User: The target is the cobalamin biosynthesis protein CbiX from Stappiaceae.

Target sequence: MSGTRSPSPKEPVTEALIVSHGQPSRPQAGEDHLNVLARQVARQLDGWVIRSATLAAPDTLERAIDACAGTPLVFPLFMTDGWFTQTALPARLANFSAYQLPPLGTLPELPGLTARMLCRAIERRNWLLEATDILIAAHGSPNGSRAARCTYRFATALRRVLPVRDIRTGFLEEPPHLASAAAGSHQQTVEIPFFAAPGGHVREDIPLALDSAGYQGVRLPCIGQAAFIPELIANSLRNASIRSEAA

Starting minibinder: NLLNIPAMTEAQMYEVVWMLDEEDADTFPKLFIEYQEAKAAGASEAELERLADLMRRLIRQGEFYYNQ

This is the structural model for those sequences.
């Protein structure tokens, strides 16, 4: 008498959506950025179909889910685990079959990958790590530190793996303000925006704040534009597909 | 008029969210909830106006980006 149970006949999830809020101020640019990212992620994942959608565009998320043959993974392209990921996106997905993943900014691999990228950037300039400062430019919030908490958590994790002289954070919307944090910076400082995409704040507000402070250091593209991002998202999708199969 | 914060409905709050770029759009619902809770708790007119002015700043910032 055999007691062997048949394994569950479950196919791995091979469909995903990369979801952002979008840029209502420049909707086509927001859609184009997300489409480029989705194509880059798809090149890392043989046999997957990777779609994109913005929440601000009417029905785009729903149409993207309806186009899926099965139950897709939903990857939130957000730096914080805030209202969108905790409330808006779950509510929009409630009537569909979809698996929502943690947002980009909370992925445990992000600080280590950022540190490696920063190390290479510093070494290419023939700077010593221990003599180099990092300036993290973030949004913040006009009435609270919850947005700042996510940024400070990232900064803390970065300090543990990046042996630089100092890591400072400056915010557009709360103290310490970016212009103040940037003022008097050592010329061997590398600035990086803690943002998922180059919206109006990254294109306009951060440069204005740095210029007003007389900032003379290096200015990097935002974290969401880093070359490692497509692979990081692809790995997150791959790992989540394995977890979904095991459940 | 979305700047009339004391009269703002939940539907109007969502309208604001849809016109804001990501980071501001994530912040606005939290301010709306905080305003409603402060109002229900009997907060001073000064505290309610402080919260309302924060919300108005975000709405005006969104209108600037929307019109570029």

Advisor: All structures and outcomes here come from computed predictions, not from binding measurements.

User: What does Asp24Leu do in the binder's second helix?

Advisor: It gives a poorer predicted binder. Asp24 hydrogen-bonds to target His139 and His201, which leucine's side chain cannot do. That may be why the variant cannot be placed reliably.

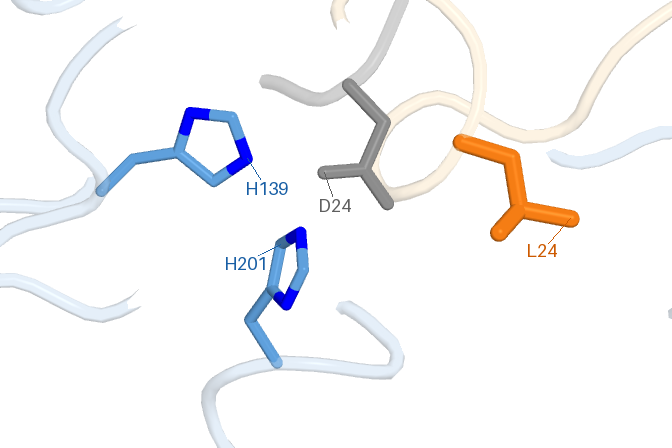
Asp24Leu beside target His139 and His201, with the old side chain gray, the new one orange and target residues blue. Only one of the repeated predictions is pictured each time, with dashes for its possible hydrogen bonds; the text counts only contacts that most of the models share.

User: And Asp21Glu, in the loop before that helix?

Advisor: This is a better predicted binder and becomes the current lead. Glutamate keeps the hydrogen bond to target Ser25 and trades contact with Gln23 for packing and a backbone hydrogen bond at Gly200, probably through its longer reach. Elsewhere, binder Gln61 gains a hydrogen bond, while Val17 and Arg50 lose theirs.

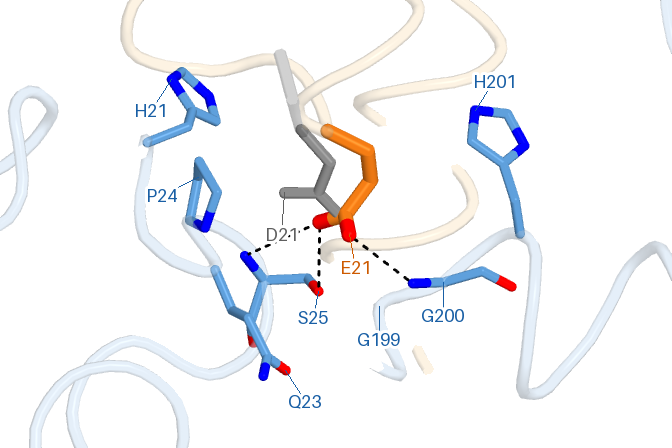
Asp21Glu with target Gln23, Ser25 and Gly200.

User: What about Asp26Trp in the second helix?

Advisor: The variant is a far poorer predicted binder, with no dependable placement. Asp26 lies against target Gly82, Trp83 and Phe84, hydrogen-bonding to the backbone of both aromatic residues. A bulky indole presumably cannot reproduce that fit.

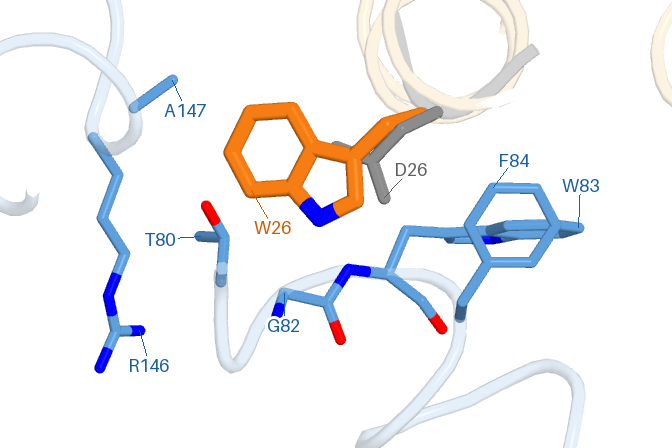
Asp26Trp with target Gly82, Trp83 and Phe84.

User: How does Tyr66Asn fare in the third helix?

Advisor: It makes a better predicted binder and is kept. Tyrosine only grazes target Pro24 and Ser25, whereas the compact amide hydrogen-bonds to the Ser25 backbone, a likely source of the gain.

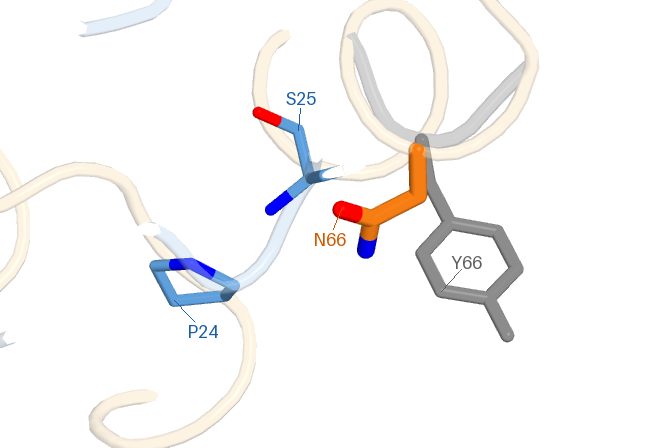
Tyr66Asn with target Pro24 and Ser25.

User: And Val17Ile in the first helix?

Advisor: Predicted binding is about the same, so valine stays. Both branched, hydrophobic side chains rest against target Trp83 and Phe84.

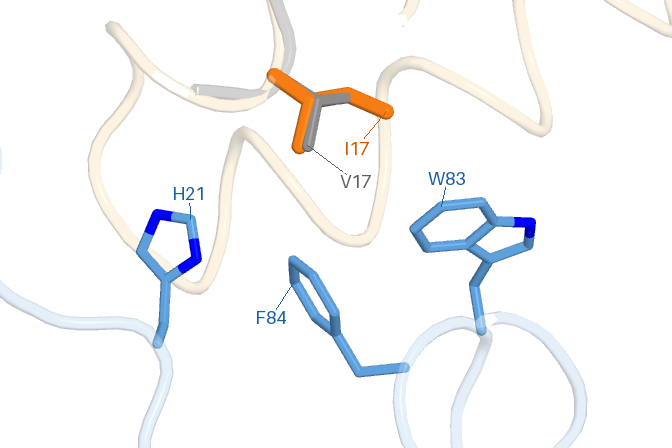
Val17Ile with target His21, Trp83 and Phe84.

User: What if Asp24Glu comes with Leu54Tyr in the third helix?

Advisor: Together they give a poorer predicted binder. Glu24 retains the bonds to target His139 and His201, still near the like-charged Glu173, and Tyr54 rests on target Pro142. However, binder Glu21, Thr27 and Leu31 lose packing. The larger residues may shift the fit, but neither can be blamed alone.

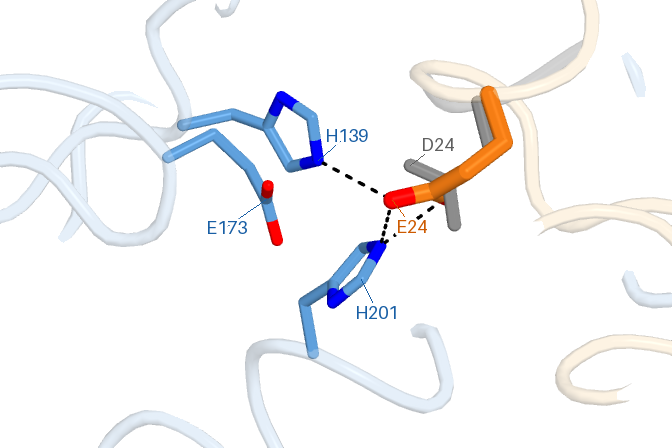
Asp24Glu with target His139, Glu173 and His201.

User: How about Ala25Tyr with Asp26Phe in the second helix?

Advisor: That pair is a much poorer predicted binder, without a credible bound arrangement. Ala25 sits against target His21 and Phe84, so tyrosine may crowd them, while phenylalanine cannot make the side-chain hydrogen bonds of binder Asp26.

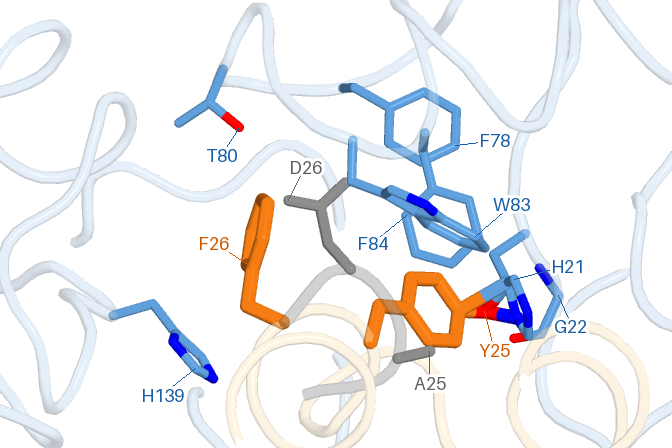
Ala25Tyr and Asp26Phe with target His21, Trp83 and Phe84.

User: What does Tyr65Arg do in the third helix?

Advisor: It yields a better predicted binder, now the current lead. Tyrosine hydrogen-bonds to target His201 and Asp205. Arginine instead forms salt bridges with target Glu204 and Asp205 and bonds to the Gly200 backbone. Matching this acidic patch seems to outweigh the loss of binder Gln61's hydrogen bond.

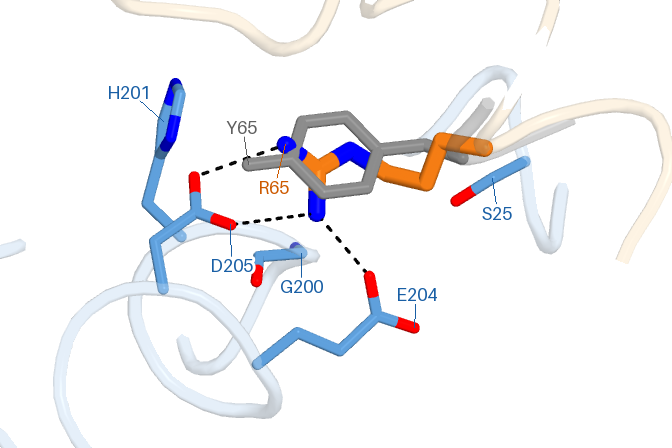
Tyr65Arg with target Gly200, Glu204 and Asp205.

User: And Glu21Leu together with Asp26Gln?

Advisor: The result is a poorer predicted binder. Both positions keep some packing but lose their hydrogen bonds, and binder Arg65 loses contact with target Ser25 and Gly200. The missing polar contacts probably matter, though each replacement's share is unclear.

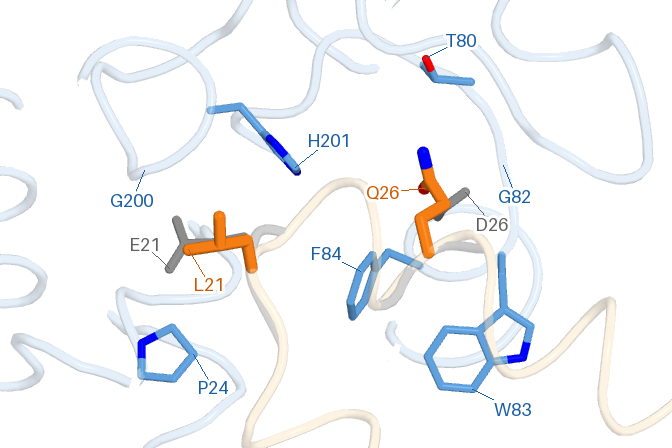
Glu21Leu and Asp26Gln with target Gly82, Phe84, Gly200 and His201.

User: What about Trp18Phe in the first helix, plus Glu22Ser in the second?

Advisor: This variant is a better predicted binder, and both replacements carry forward. Phe18 still touches target His21, Leu55 and Ala56 but leaves Phe84, while Ser22 keeps target His21 and leaves Phe78. Binder Val17 regains its backbone hydrogen bond to His21, so perhaps the smaller pair lets the main chain settle.

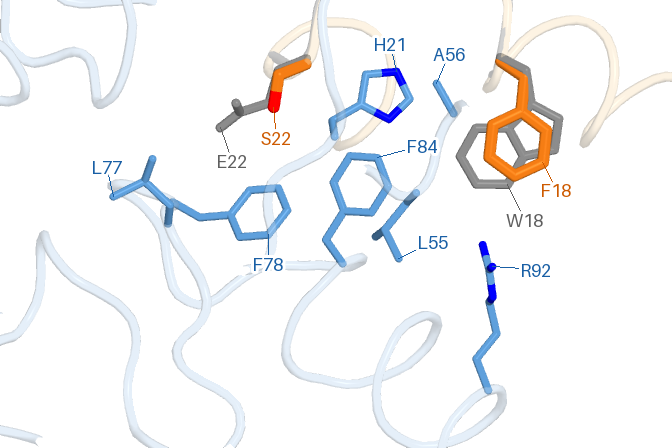
Trp18Phe and Glu22Ser with target His21, Leu55, Phe78 and Phe84.

User: And Asp26Trp combined with Arg65Gln?

Advisor: It is a far poorer predicted binder, and its position is uncertain. Neutral glutamine cannot form arginine's salt bridges, but Asp26Trp alone was already very damaging in an earlier lead and could suffice here.

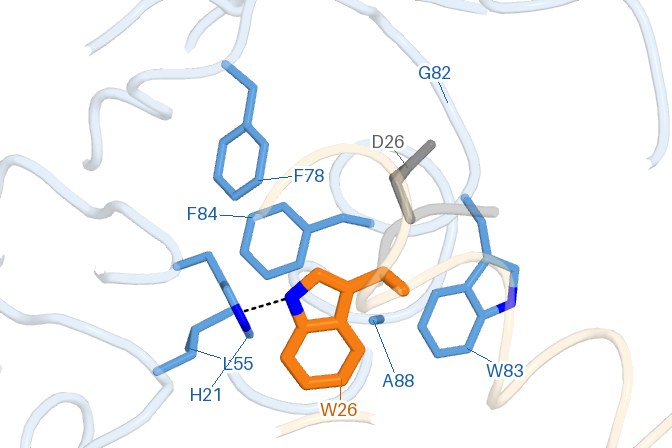
Asp26Trp with target Gly82, Trp83 and Phe84.

User: How does Leu20Val fare in the binder's loop?

Advisor: It comes out a poorer predicted binder. Its backbone hydrogen bond to target His21 survives, and binder Asn66 loses packing against target Ser25. These contacts do not clearly explain the decline.

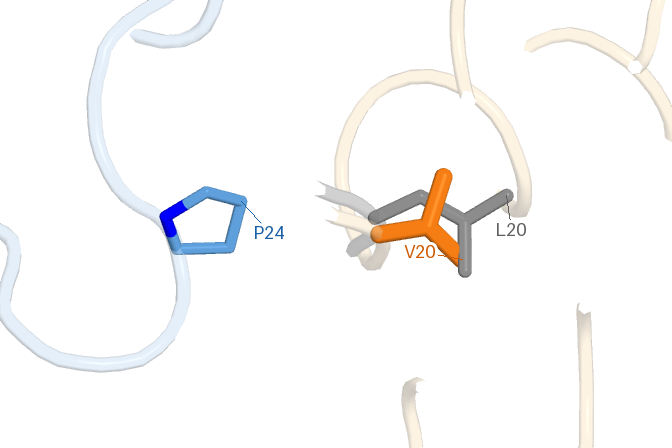
Leu20Val with target Pro24.

User: What about Asp26Tyr?

Advisor: This makes a much poorer predicted binder. Tyrosine still touches target Gly82 and Phe84, but loses contact with Trp83 and the hydrogen bonds to the target backbone. A regained bond from binder Arg50 to target Asn143 apparently cannot compensate.

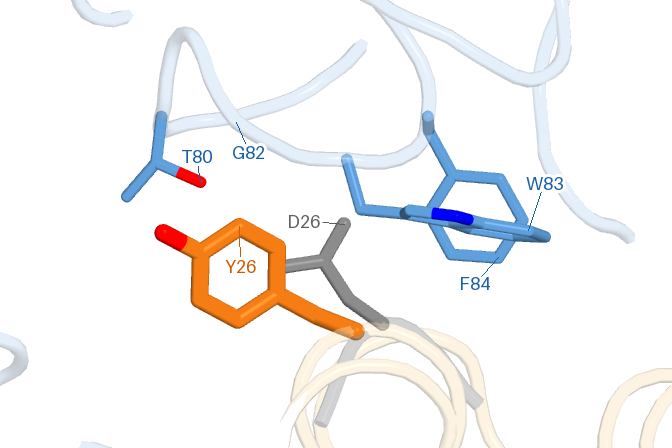
Asp26Tyr with target Gly82, Trp83 and Phe84.

User: And Phe18Gly?

Advisor: Glycine gives a better predicted binder, which becomes the current lead. The ring's packing against target His21, Leu55 and Ala56 gives way to faint contact with His21, Pro24 and Ala56. The contacts do not explain the gain, particularly as glycine usually destabilizes helices.

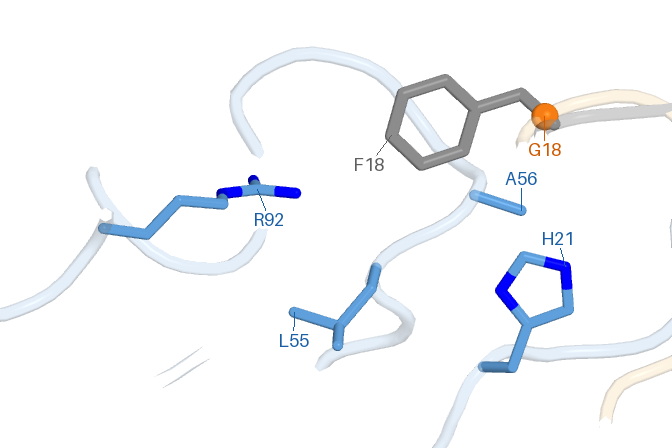
Phe18Gly with target His21, Leu55 and Ala56.

User: What does Thr27Tyr do in the second helix?

Advisor: It is a comparable predicted binder, so threonine stays. Tyrosine keeps contact with target Pro142, adds His139 and Ser141, and hydrogen-bonds to Glu173, while binder Lys30 leaves target Trp83. Extra contacts need not improve a design.

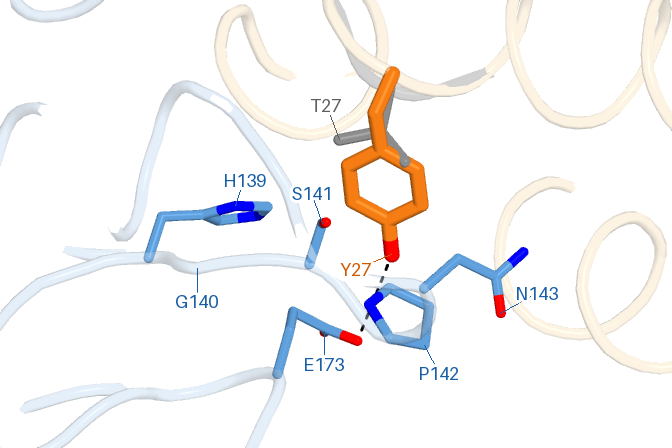
Thr27Tyr with target His139, Ser141, Pro142 and Glu173.

User: And Leu54His?

Advisor: Predicted binding is essentially unchanged, and leucine remains. Histidine rests on target Pro142, which leucine only brushes, but binder Thr27 and Lys30 lose packing, possibly cancelling any benefit.

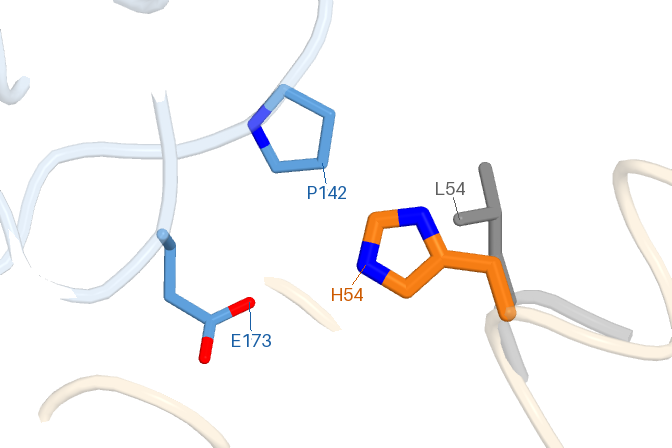
Leu54His with target Pro142 and Glu173.

User: How about Glu21Phe?

Advisor: That is a far poorer predicted binder, with no trustworthy placement. Phenylalanine cannot make glutamate's hydrogen bonds to target Ser25 and Gly200, and its ring may crowd the site.

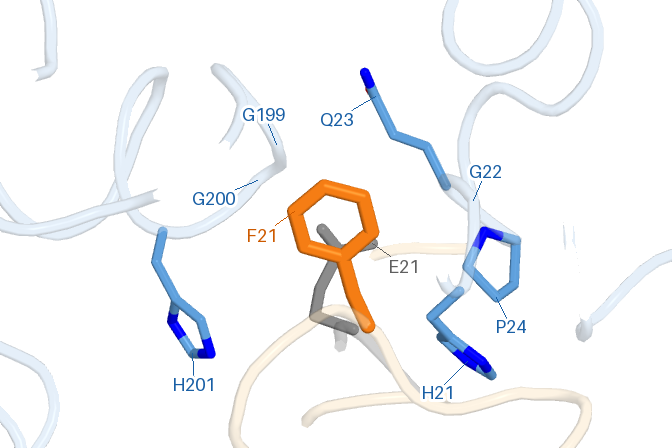
Glu21Phe laid onto the earlier design's pose, with target Gln23, Pro24, Gly200 and His201.

User: Which design is best overall, and what does this target want?

Advisor: The best carries Trp18Gly, Asp21Glu, Glu22Ser, Tyr65Arg and Tyr66Asn. It is a far better predicted binder than the start, with a confidently modelled interface.

Final sequence: NLLNIPAMTEAQMYEVVGMLESEDADTFPKLFIEYQEAKAAGASEAELERLADLMRRLIRQGEFRNNQ

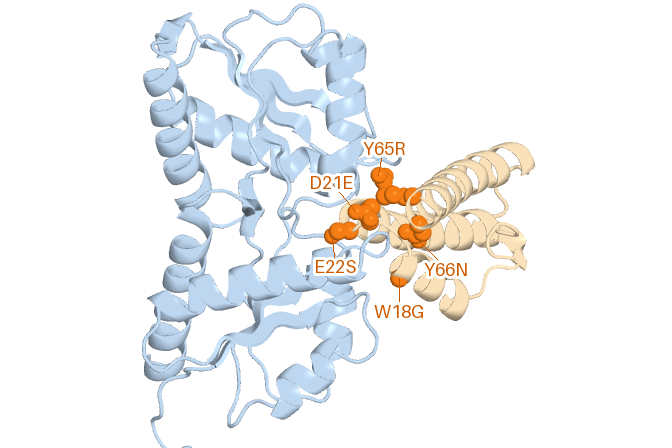
The final complex, with the target pale blue, the binder pale orange and side chains that differ from the start as orange spheres.

The predictions favor well-fitted polar side chains on the binder: Glu21 reaching target Ser25 and Gly200, Asp24 meeting target His139 and His201, and Asp26 bonding to the target backbone at Trp83 and Phe84. They also favor positive Arg65 beside target Glu204 and Asp205, and compact Asn66 at target Ser25.

Near target His21, they favor small residues, namely Gly18, Ala25 and Ser22, although the last two positions are only varied alongside other replacements. Valine or isoleucine suits binder position 17, leucine is preferred to valine at 20, and added contacts at 27 or 54 bring no clear gain. Above all, they argue against replacing the binder's hydrogen-bonding acids at 21, 24 and 26 with hydrophobic side chains, especially aromatic rings at 21 and 26.